# Editing a nanobody against 5-carboxymethyl-2-hydroxymuconate isomerase

The target is 5-carboxymethyl-2-hydroxymuconate isomerase from Alphaproteobacteria. The nanobody's site combines a largely nonpolar loop, an arginine-bearing loop and a helix near the C-terminus.

Target sequence: MAHLSFEYSANLEPELDLQAFCDLMRDVMRDSGVFPLGGIRVRGTRVDVCAVASGEPEIAFIDMTVRMGQGRDEATRTEVTETLYSAAEDWLRPRIGETPFALSLEIMEIDARFAEKRFNSLHAFLKAKDVSGG

Starting nanobody: EVKLVESGGGLVQPGGSLRLSCAASGFTGRIGSMGWYRQTPGKQRDLVADIYDEGWILYGDSVKGRFTISRDNTKNTVYLQMNSLKPEDTAVYYCAAEIPGRGTTYYWGQGTQVTVSS

A model of the two together, with the target as the first chain:
């Protein structure tokens, strides 16, 4: 399982194609060599009510959290962090311009003892599509 | 390059048992999932059992409680123990592996026939 959730300040919505950002981050996770495709989920949440730093309305942020299954070592988690953060940064820098902005990412591990996902047809769907479309 | 080699199929009477194995070779990186899918003529390949790199296991509804998937991580080999076999378990069983990377890549074995008949 690999979930990337990002929260973004609402003032970014007129300036950024956030669906395109979402799609980019899904593609980066797919291409990382770390996650099964059927386990990748990327989602964005608009934050309408926030108080950031000194409170100027132009201040903006994107805060990313990756939740992944246990069993990946520290080197792998470090590489994932750098790969995802660098891809987001590269996409954002030319689009953010002079806006006061913060980009953050953290990784959390899912505790398998308290996780359940047995109702899942995504892997079968993807594999059936691979045979048919291929 | 990537190769999946299946073994263990055959003819068995109802109520019998078989053990399938599938060994993966010729890849770099990690295997995201390995498992078994089965197909009868004219139908799509259906999930039998799939195991993730975290150890998470999925079973098809019709085999749950009768089939057991396991993996030897040191040999990149997956096993399917099939107990209490029924005529409706007759199919070609395909090993499948997902190797994450540039684009999604699924690899399939050539299939092994399992026939449950008296």
């Amino acid at each position: 399982m690999a979930h990337l959730s990002f929260e973004y300040s609402a003032n970014l919505e007129p300036e950024l194609d956030l669906q395109a950002f979402c799609d980019l981050m899904r593609d980066v996770m797919r291409d990382s060599g770390v996650f099964p495709l059927g386990g990748i989920r990327v989602r964005g949440t608009r934050v309408d009510v926030c108080a950031v730093a000194s409170g100027e309305p132009e201040i903006a942020f994107i805060d990313m959290t990756v939740r992944m299954g246990q069993g990946r070592d520290e080197a792998t988690r470090t590489e994932v962090t750098e790969t995802l953060y660098s891809a987001a940064e590269d996409w954002l820098r030319p689009r953010i311009g002079e806006t006061p902005f913060a980009l953050s990412l953290e990784i959390m591990e899912i505790d398998a003892r308290f996780a359940e996902k047995r109702f899942n047809s995504l892997h079968a769907f993807l594999k059936a599509k691979d045979v048919s479309g291929g | 390059e990537v190769k999946l080699v299946e073994s263990g199929g055959g003819l068995v009477q109802p109520g019998g048992s078989l053990r399938l194995s599938c060994a993966a070779s010729g890849f770099t990186g990690r295997i995201g999932s390995m498992g078994w899918y089965r197909q009868t003529p004219g139908k799509q390949r259906d999930l039998v059992a799939d195991i993730y790199d975290e150890g998470w296991i999925l079973y098809g509804d019709s085999v749950k409680g009768r089939f057991t998937i396991s993996r030897d991580n040191t040999k990149n080999t997956v096993y399917l123990q099939m107990n209490s076999l029924k005529p409706e378990d007759t199919a070609v069983y395909y090993c499948a592996a997902e190797i994450p990377g540039r684009g999604t890549t699924y690899y399939w074995g050539q299939g092994t026939q399992v026939t449950v008949s008296s």

All structures and binding effects here are computed rather than measured. Numbering runs sequentially along each chain, without an antibody scheme.

In the starting model, the binder's CDR3 covers the target's Gly33 to Leu37 stretch, CDR2 reaches target Arg72 and His123, and both CDR and framework residues surround target Lys127. Each step edits the template, meaning the best design so far.

## Step 1: Glu54→Met

Binder Glu54, in CDR2, forms a salt bridge with target Arg72, touches Gly69 and hydrogen-bonds to the Met1 backbone. Glu54→Met leaves the nanobody a stronger predicted binder, and this becomes the template.

Methionine lies against target Gly71 and Arg72. Elsewhere, binder Arg30 trades its like-charge encounter with target Arg72 for a salt bridge to target Glu79, and binder Arg102 pairs with target Asp31. The gain may reflect these rearrangements as well as local packing.

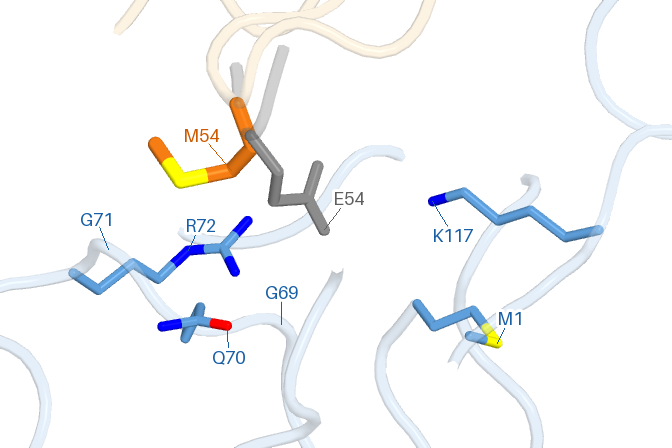
Glu54→Met, with the old side chain in gray, the new one in orange and target residues, including Gly69, Gly71 and Arg72, in blue. Throughout, dashed lines are the polar contacts of just the one model drawn; the text counts only contacts that most of the models share.

## Step 2: Tyr52→Leu

Tyr52 in CDR2 rests against target Pro36 and His123 and hydrogen-bonds to the histidine. Predicted binding after Tyr52→Leu is far weaker, so the edit is dropped.

No reliable pose emerges for this variant. Leucine is hydrophobic, but its shorter, branched side chain probably cannot replace a flat ring against these two residues.

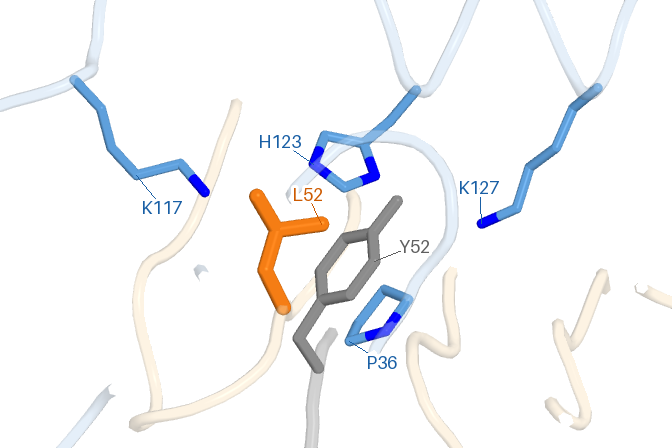
Tyr52→Leu beside target Pro36, His123 and Lys127.

## Step 3: Gly101→His

Gly101 in CDR3 makes a backbone-to-backbone hydrogen bond with target Arg30. The binder with Gly101→His is expected to bind far less avidly than the template, and glycine stays.

The modelled complex is too uncertain to read contacts from. Plausibly, this part of the loop has little room for a side chain, or needs backbone angles that suit glycine.

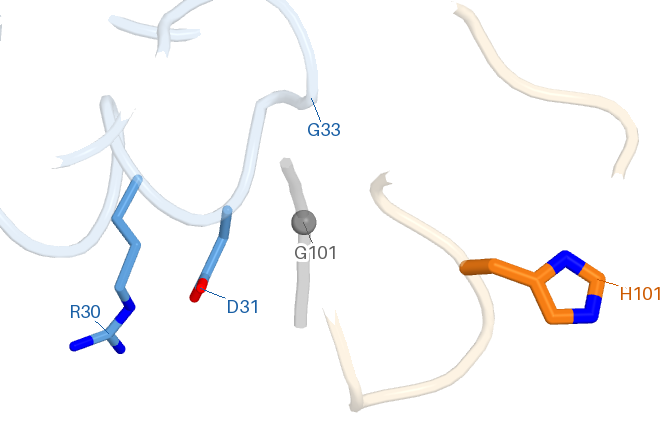
Gly101→His, overlaid on the template's pose, with target Arg30, Asp31 and Gly33.

## Step 4: Glu98→Met

Glu98 in CDR3 contacts target Pro36 and hydrogen-bonds to the Leu37 backbone. Predicted affinity with Glu98→Met shows a steep decline from the template, which is kept.

The variant cannot be placed with confidence. Methionine is a poor hydrogen-bond acceptor, so the likely cost is the anchor to the target's backbone.

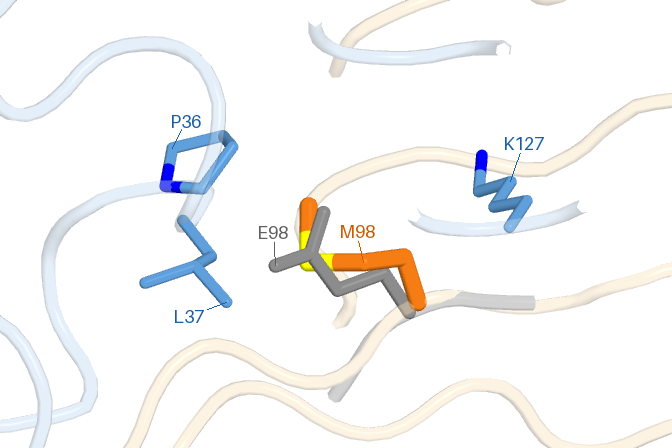
Glu98→Met on the template's pose, near target Pro36, Leu37 and Lys127.

## Step 5: Tyr52→Phe

This edit removes only the hydroxyl from binder Tyr52, which touches target Pro36 and both contacts and hydrogen-bonds to His123. Compared with the template, Tyr52→Phe produces tighter predicted binding, and it is carried forward with Met54.

Phenylalanine keeps both packing partners without the hydrogen bond. Together with the leucine result, this suggests that the ring is what matters. The hydroxyl may cost more to strip of water than its bond repays.

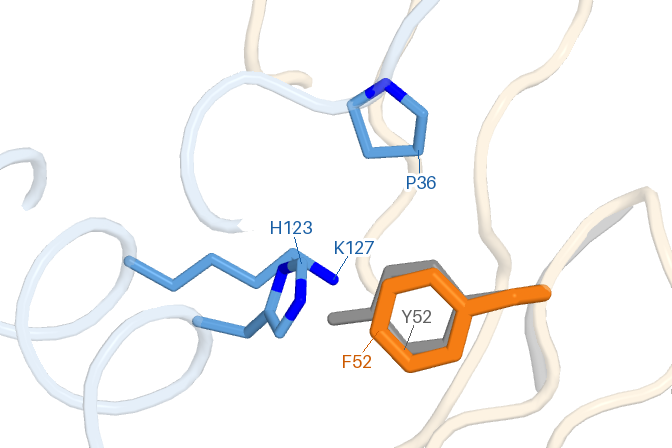
Tyr52→Phe with target Pro36, His123 and Lys127.

## Step 6: Pro100→Leu

Pro100 in CDR3 sits against target Gly33 and Phe35. With Pro100→Leu, the binder is computed to bind about as strongly as the template, so proline remains.

Leucine keeps those contacts and adds target Val34 and Pro36, while the backbone of binder Gly103 gains a hydrogen bond to target Asp31. The extra contacts bring no clear benefit, perhaps because proline's rigidity is lost.

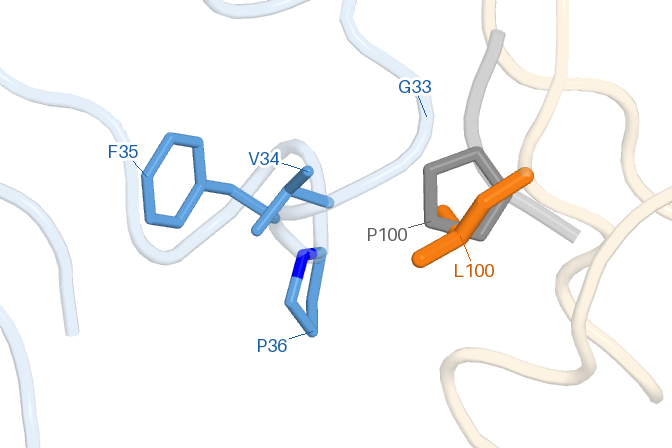
Pro100→Leu against target Gly33, Val34, Phe35 and Pro36.

## Step 7: Tyr106→His

Tyr106 in CDR3 lies along the target helix, touching Leu126, Lys127 and Asp130. Tyr106→His leaves a much weaker binder in the prediction and is discarded.

There is no trustworthy pose to inspect. Histidine is aromatic but smaller and more polar, and it probably covers this stretch of helix less well.

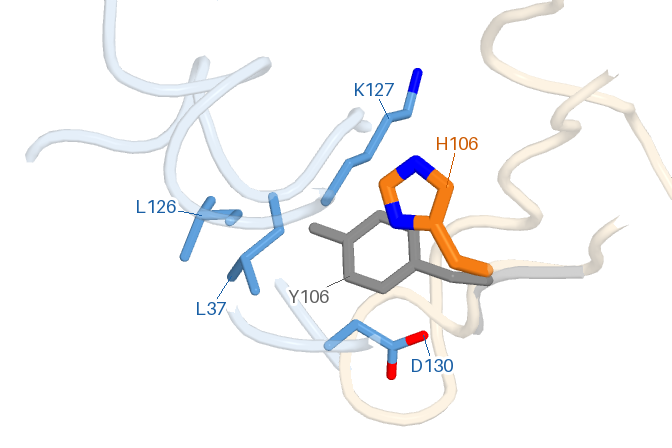
Tyr106→His, placed on the template's pose, with target Leu126, Lys127 and Asp130.

## Step 8: Pro100→Asp

Aspartate now replaces binder Pro100, the neighbor of target Gly33 and Phe35. Modelled binding after Pro100→Asp is far weaker, and the template stands.

The variant finds no convincing binding mode. Since leucine is tolerated, losing proline is unlikely to be the whole explanation. Pressing a charge against a nonpolar loop seems the larger problem.

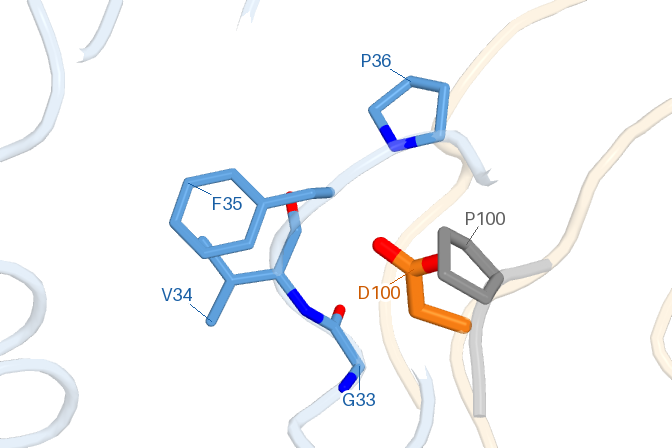
Pro100→Asp on the template's pose, beside target Gly33 through Pro36.

## Step 9: Ser33→Glu

Ser33 in CDR1 hydrogen-bonds to target Lys127. The binder with Ser33→Glu is predicted to bind much less avidly than the template, so serine is retained.

An acid beside a lysine sounds attractive, yet no dependable complex results. Binder Asp50 already pairs with that lysine, and a longer, charged neighbor may crowd the site or repel the aspartate.

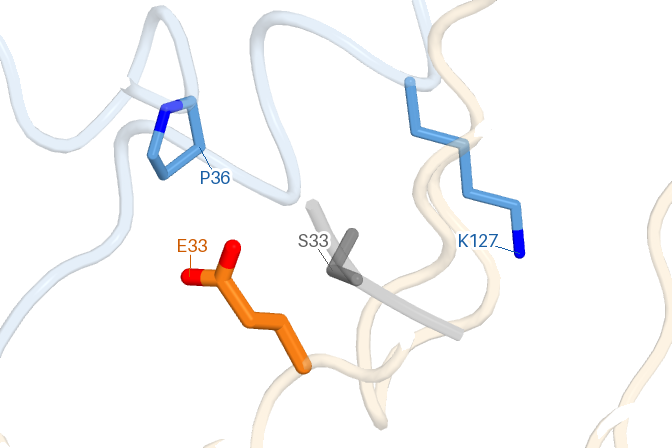
Ser33→Glu near target Pro36 and Lys127.

## Step 10: Gly32→Trp

Gly32 in CDR1 only grazes target Pro36. Computed affinity with Gly32→Trp falls far below that of the template, and the edit is left behind.

The variant's placement is unresolved. Light contact need not mean spare room, and the bulky indole may collide with the target loop or distort CDR1.

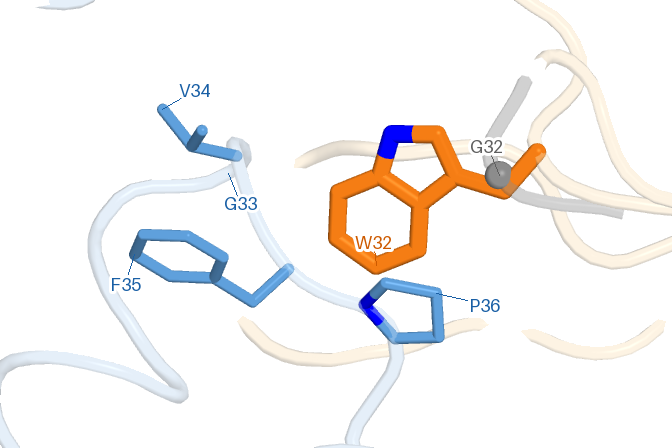
Gly32→Trp alongside target Gly33, Val34, Phe35 and Pro36.

## Step 11: Ser33→Asp

A shorter acid takes the place of binder Ser33, the hydrogen-bond partner of target Lys127. Relative to the template, Ser33→Asp produces far looser predicted binding and is not kept.

Again the pose is uncertain. With both acids faring poorly, glutamate's length alone is an unlikely cause, and the position appears to prefer a small, neutral residue.

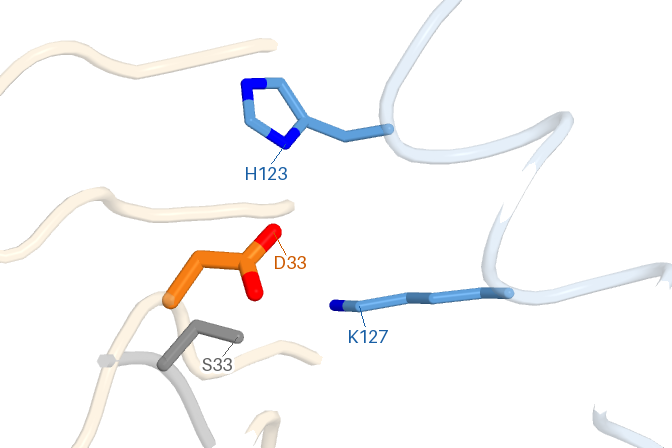
Ser33→Asp near target His123 and Lys127.

## Step 12: Thr105→Arg

Thr105 in CDR3 has no consistent contact with the target. With Thr105→Arg, the binder is predicted to bind far more strongly, and Arg105 joins Phe52 and Met54 in the template.

Arginine hydrogen-bonds to the backbones of target Arg30 and Phe35 and leans on Leu37. Binder Pro100 also picks up target Val34. The likely advantage is reach: a long side chain tipped with hydrogen-bond donors can engage carbonyls that are too distant for threonine.

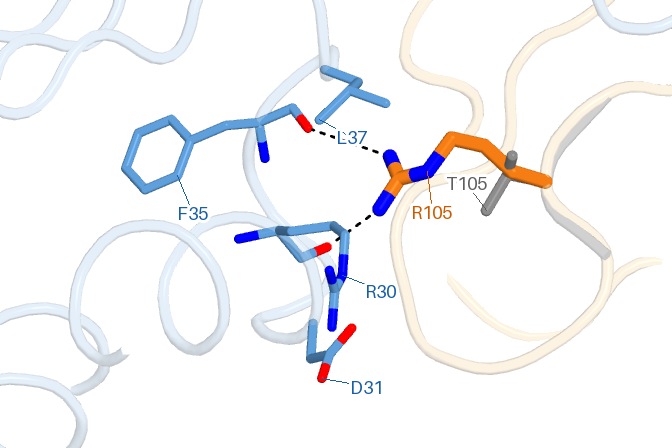
Thr105→Arg with target Arg30, Asp31, Phe35 and Leu37.

## Step 13: Pro100→Leu

In the updated template, binder Pro100 touches target Gly33, Val34 and Phe35. Here Pro100→Leu leaves the nanobody about equally good in predicted binding, and proline is kept.

Leucine adds target Pro36, but binder Arg105 loses its hydrogen bond to the backbone of target Phe35. The gain and loss may roughly cancel.

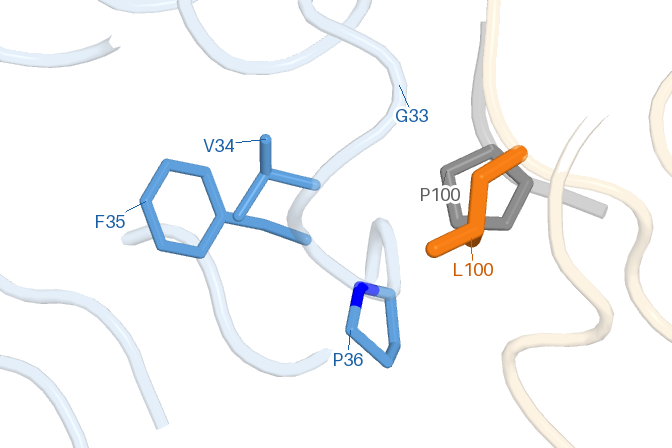
Pro100→Leu beside target Gly33 through Pro36.

## Step 14: Pro100→Lys

This edit puts a positive charge where binder Pro100 meets target Gly33, Val34 and Phe35. Expected binding after Pro100→Lys is far weaker, so the template is unchanged.

The model gives no credible pose. Both charges now fare badly where proline and leucine are interchangeable, which points to a need for nonpolar contact.

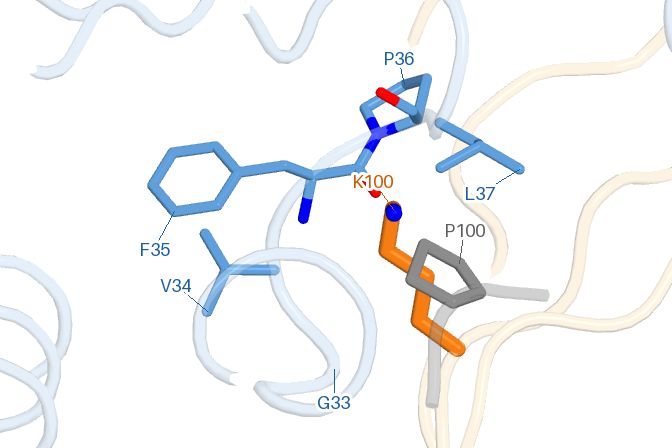
Pro100→Lys, overlaid on the template's pose, with target Gly33 through Leu37.

## Step 15: Arg102→Ser

Arg102 in CDR3 rests on target Asp31 and forms a salt bridge with it. The binder with Arg102→Ser is expected to bind about as avidly as the template, which keeps its arginine.

Serine still touches target Asp31, without the salt bridge. That ion pair apparently adds little, as is common when water competes for the charges.

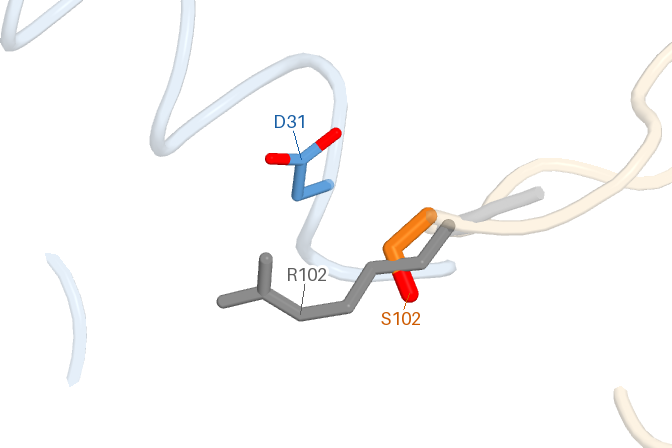
Arg102→Ser next to target Asp31.

## Step 16: Asp53→Tyr

Asp53 in CDR2 forms a salt bridge with target Arg72. Predicted affinity with Asp53→Tyr drops sharply from the template, and aspartate stays.

Tyrosine makes no lasting contact with the target, so nothing replaces the ion pair. This salt bridge seems to matter more than the one at binder position 102, although tyrosine's bulk could also contribute.

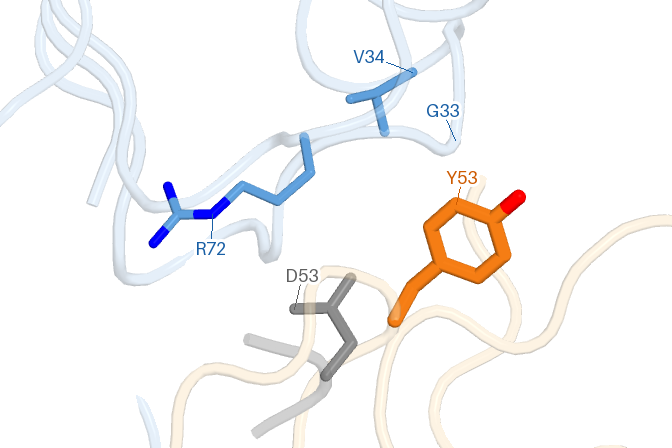
Asp53→Tyr with target Gly33, Val34 and Arg72.

## Step 17: Gly101→Gln

In the current template, binder Gly101 lightly brushes target Arg30, Asp31 and Gly33. By comparison, Gly101→Gln produces looser computed binding and is not adopted.

Glutamine retains only a faint contact with target Arg30, and binder Arg105 now sits close to that same positive residue. As with histidine, adding a side chain probably disturbs how CDR3 settles, here with some charge repulsion.

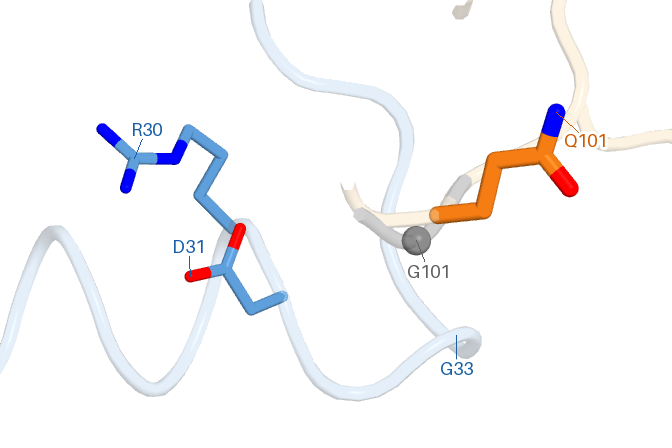
Gly101→Gln near target Arg30, Asp31 and Gly33.

## Tyr52→Phe + Glu54→Met + Thr105→Arg

The best design overall carries these three edits. It is predicted to bind far better than the starting nanobody, and its interface is modelled with confidence.

Final nanobody: EVKLVESGGGLVQPGGSLRLSCAASGFTGRIGSMGWYRQTPGKQRDLVADIFDMGWILYGDSVKGRFTISRDNTKNTVYLQMNSLKPEDTAVYYCAAEIPGRGTRYYWGQGTQVTVSS

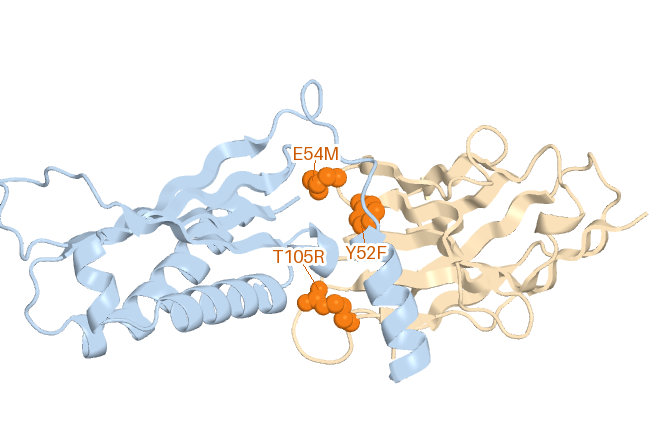
The whole final complex, with the target in pale blue, the binder in pale orange and the side chains that differ from the start as orange spheres.

## What this target wants from a binder

Around target Arg30 to Leu37, the predictions favor hydrogen bonds to the backbone combined with nonpolar packing. On the binder, that means a long donor such as Arg105, an acceptor such as Glu98, and proline or leucine at 100. Position 101 does best as glycine, while 102 accepts arginine or serine.

Along the target's C-terminal helix, they favor aromatic rings from binder Phe52 and Tyr106, with a small, neutral Ser33 meeting target Lys127. Binder Asp50, Trp56 and framework residues Tyr37, Arg45 and Trp108 also contact this region, though no edit tests them. At target Arg72, the preferred pairing is an acid at binder position 53 and methionine at 54.

The binder changes to avoid, going by these predictions, are a charge at 100, an acid at 33, added bulk at Gly32 or Gly101, leucine at 52, histidine at 106, and loss of the carboxylate at 53 or 98.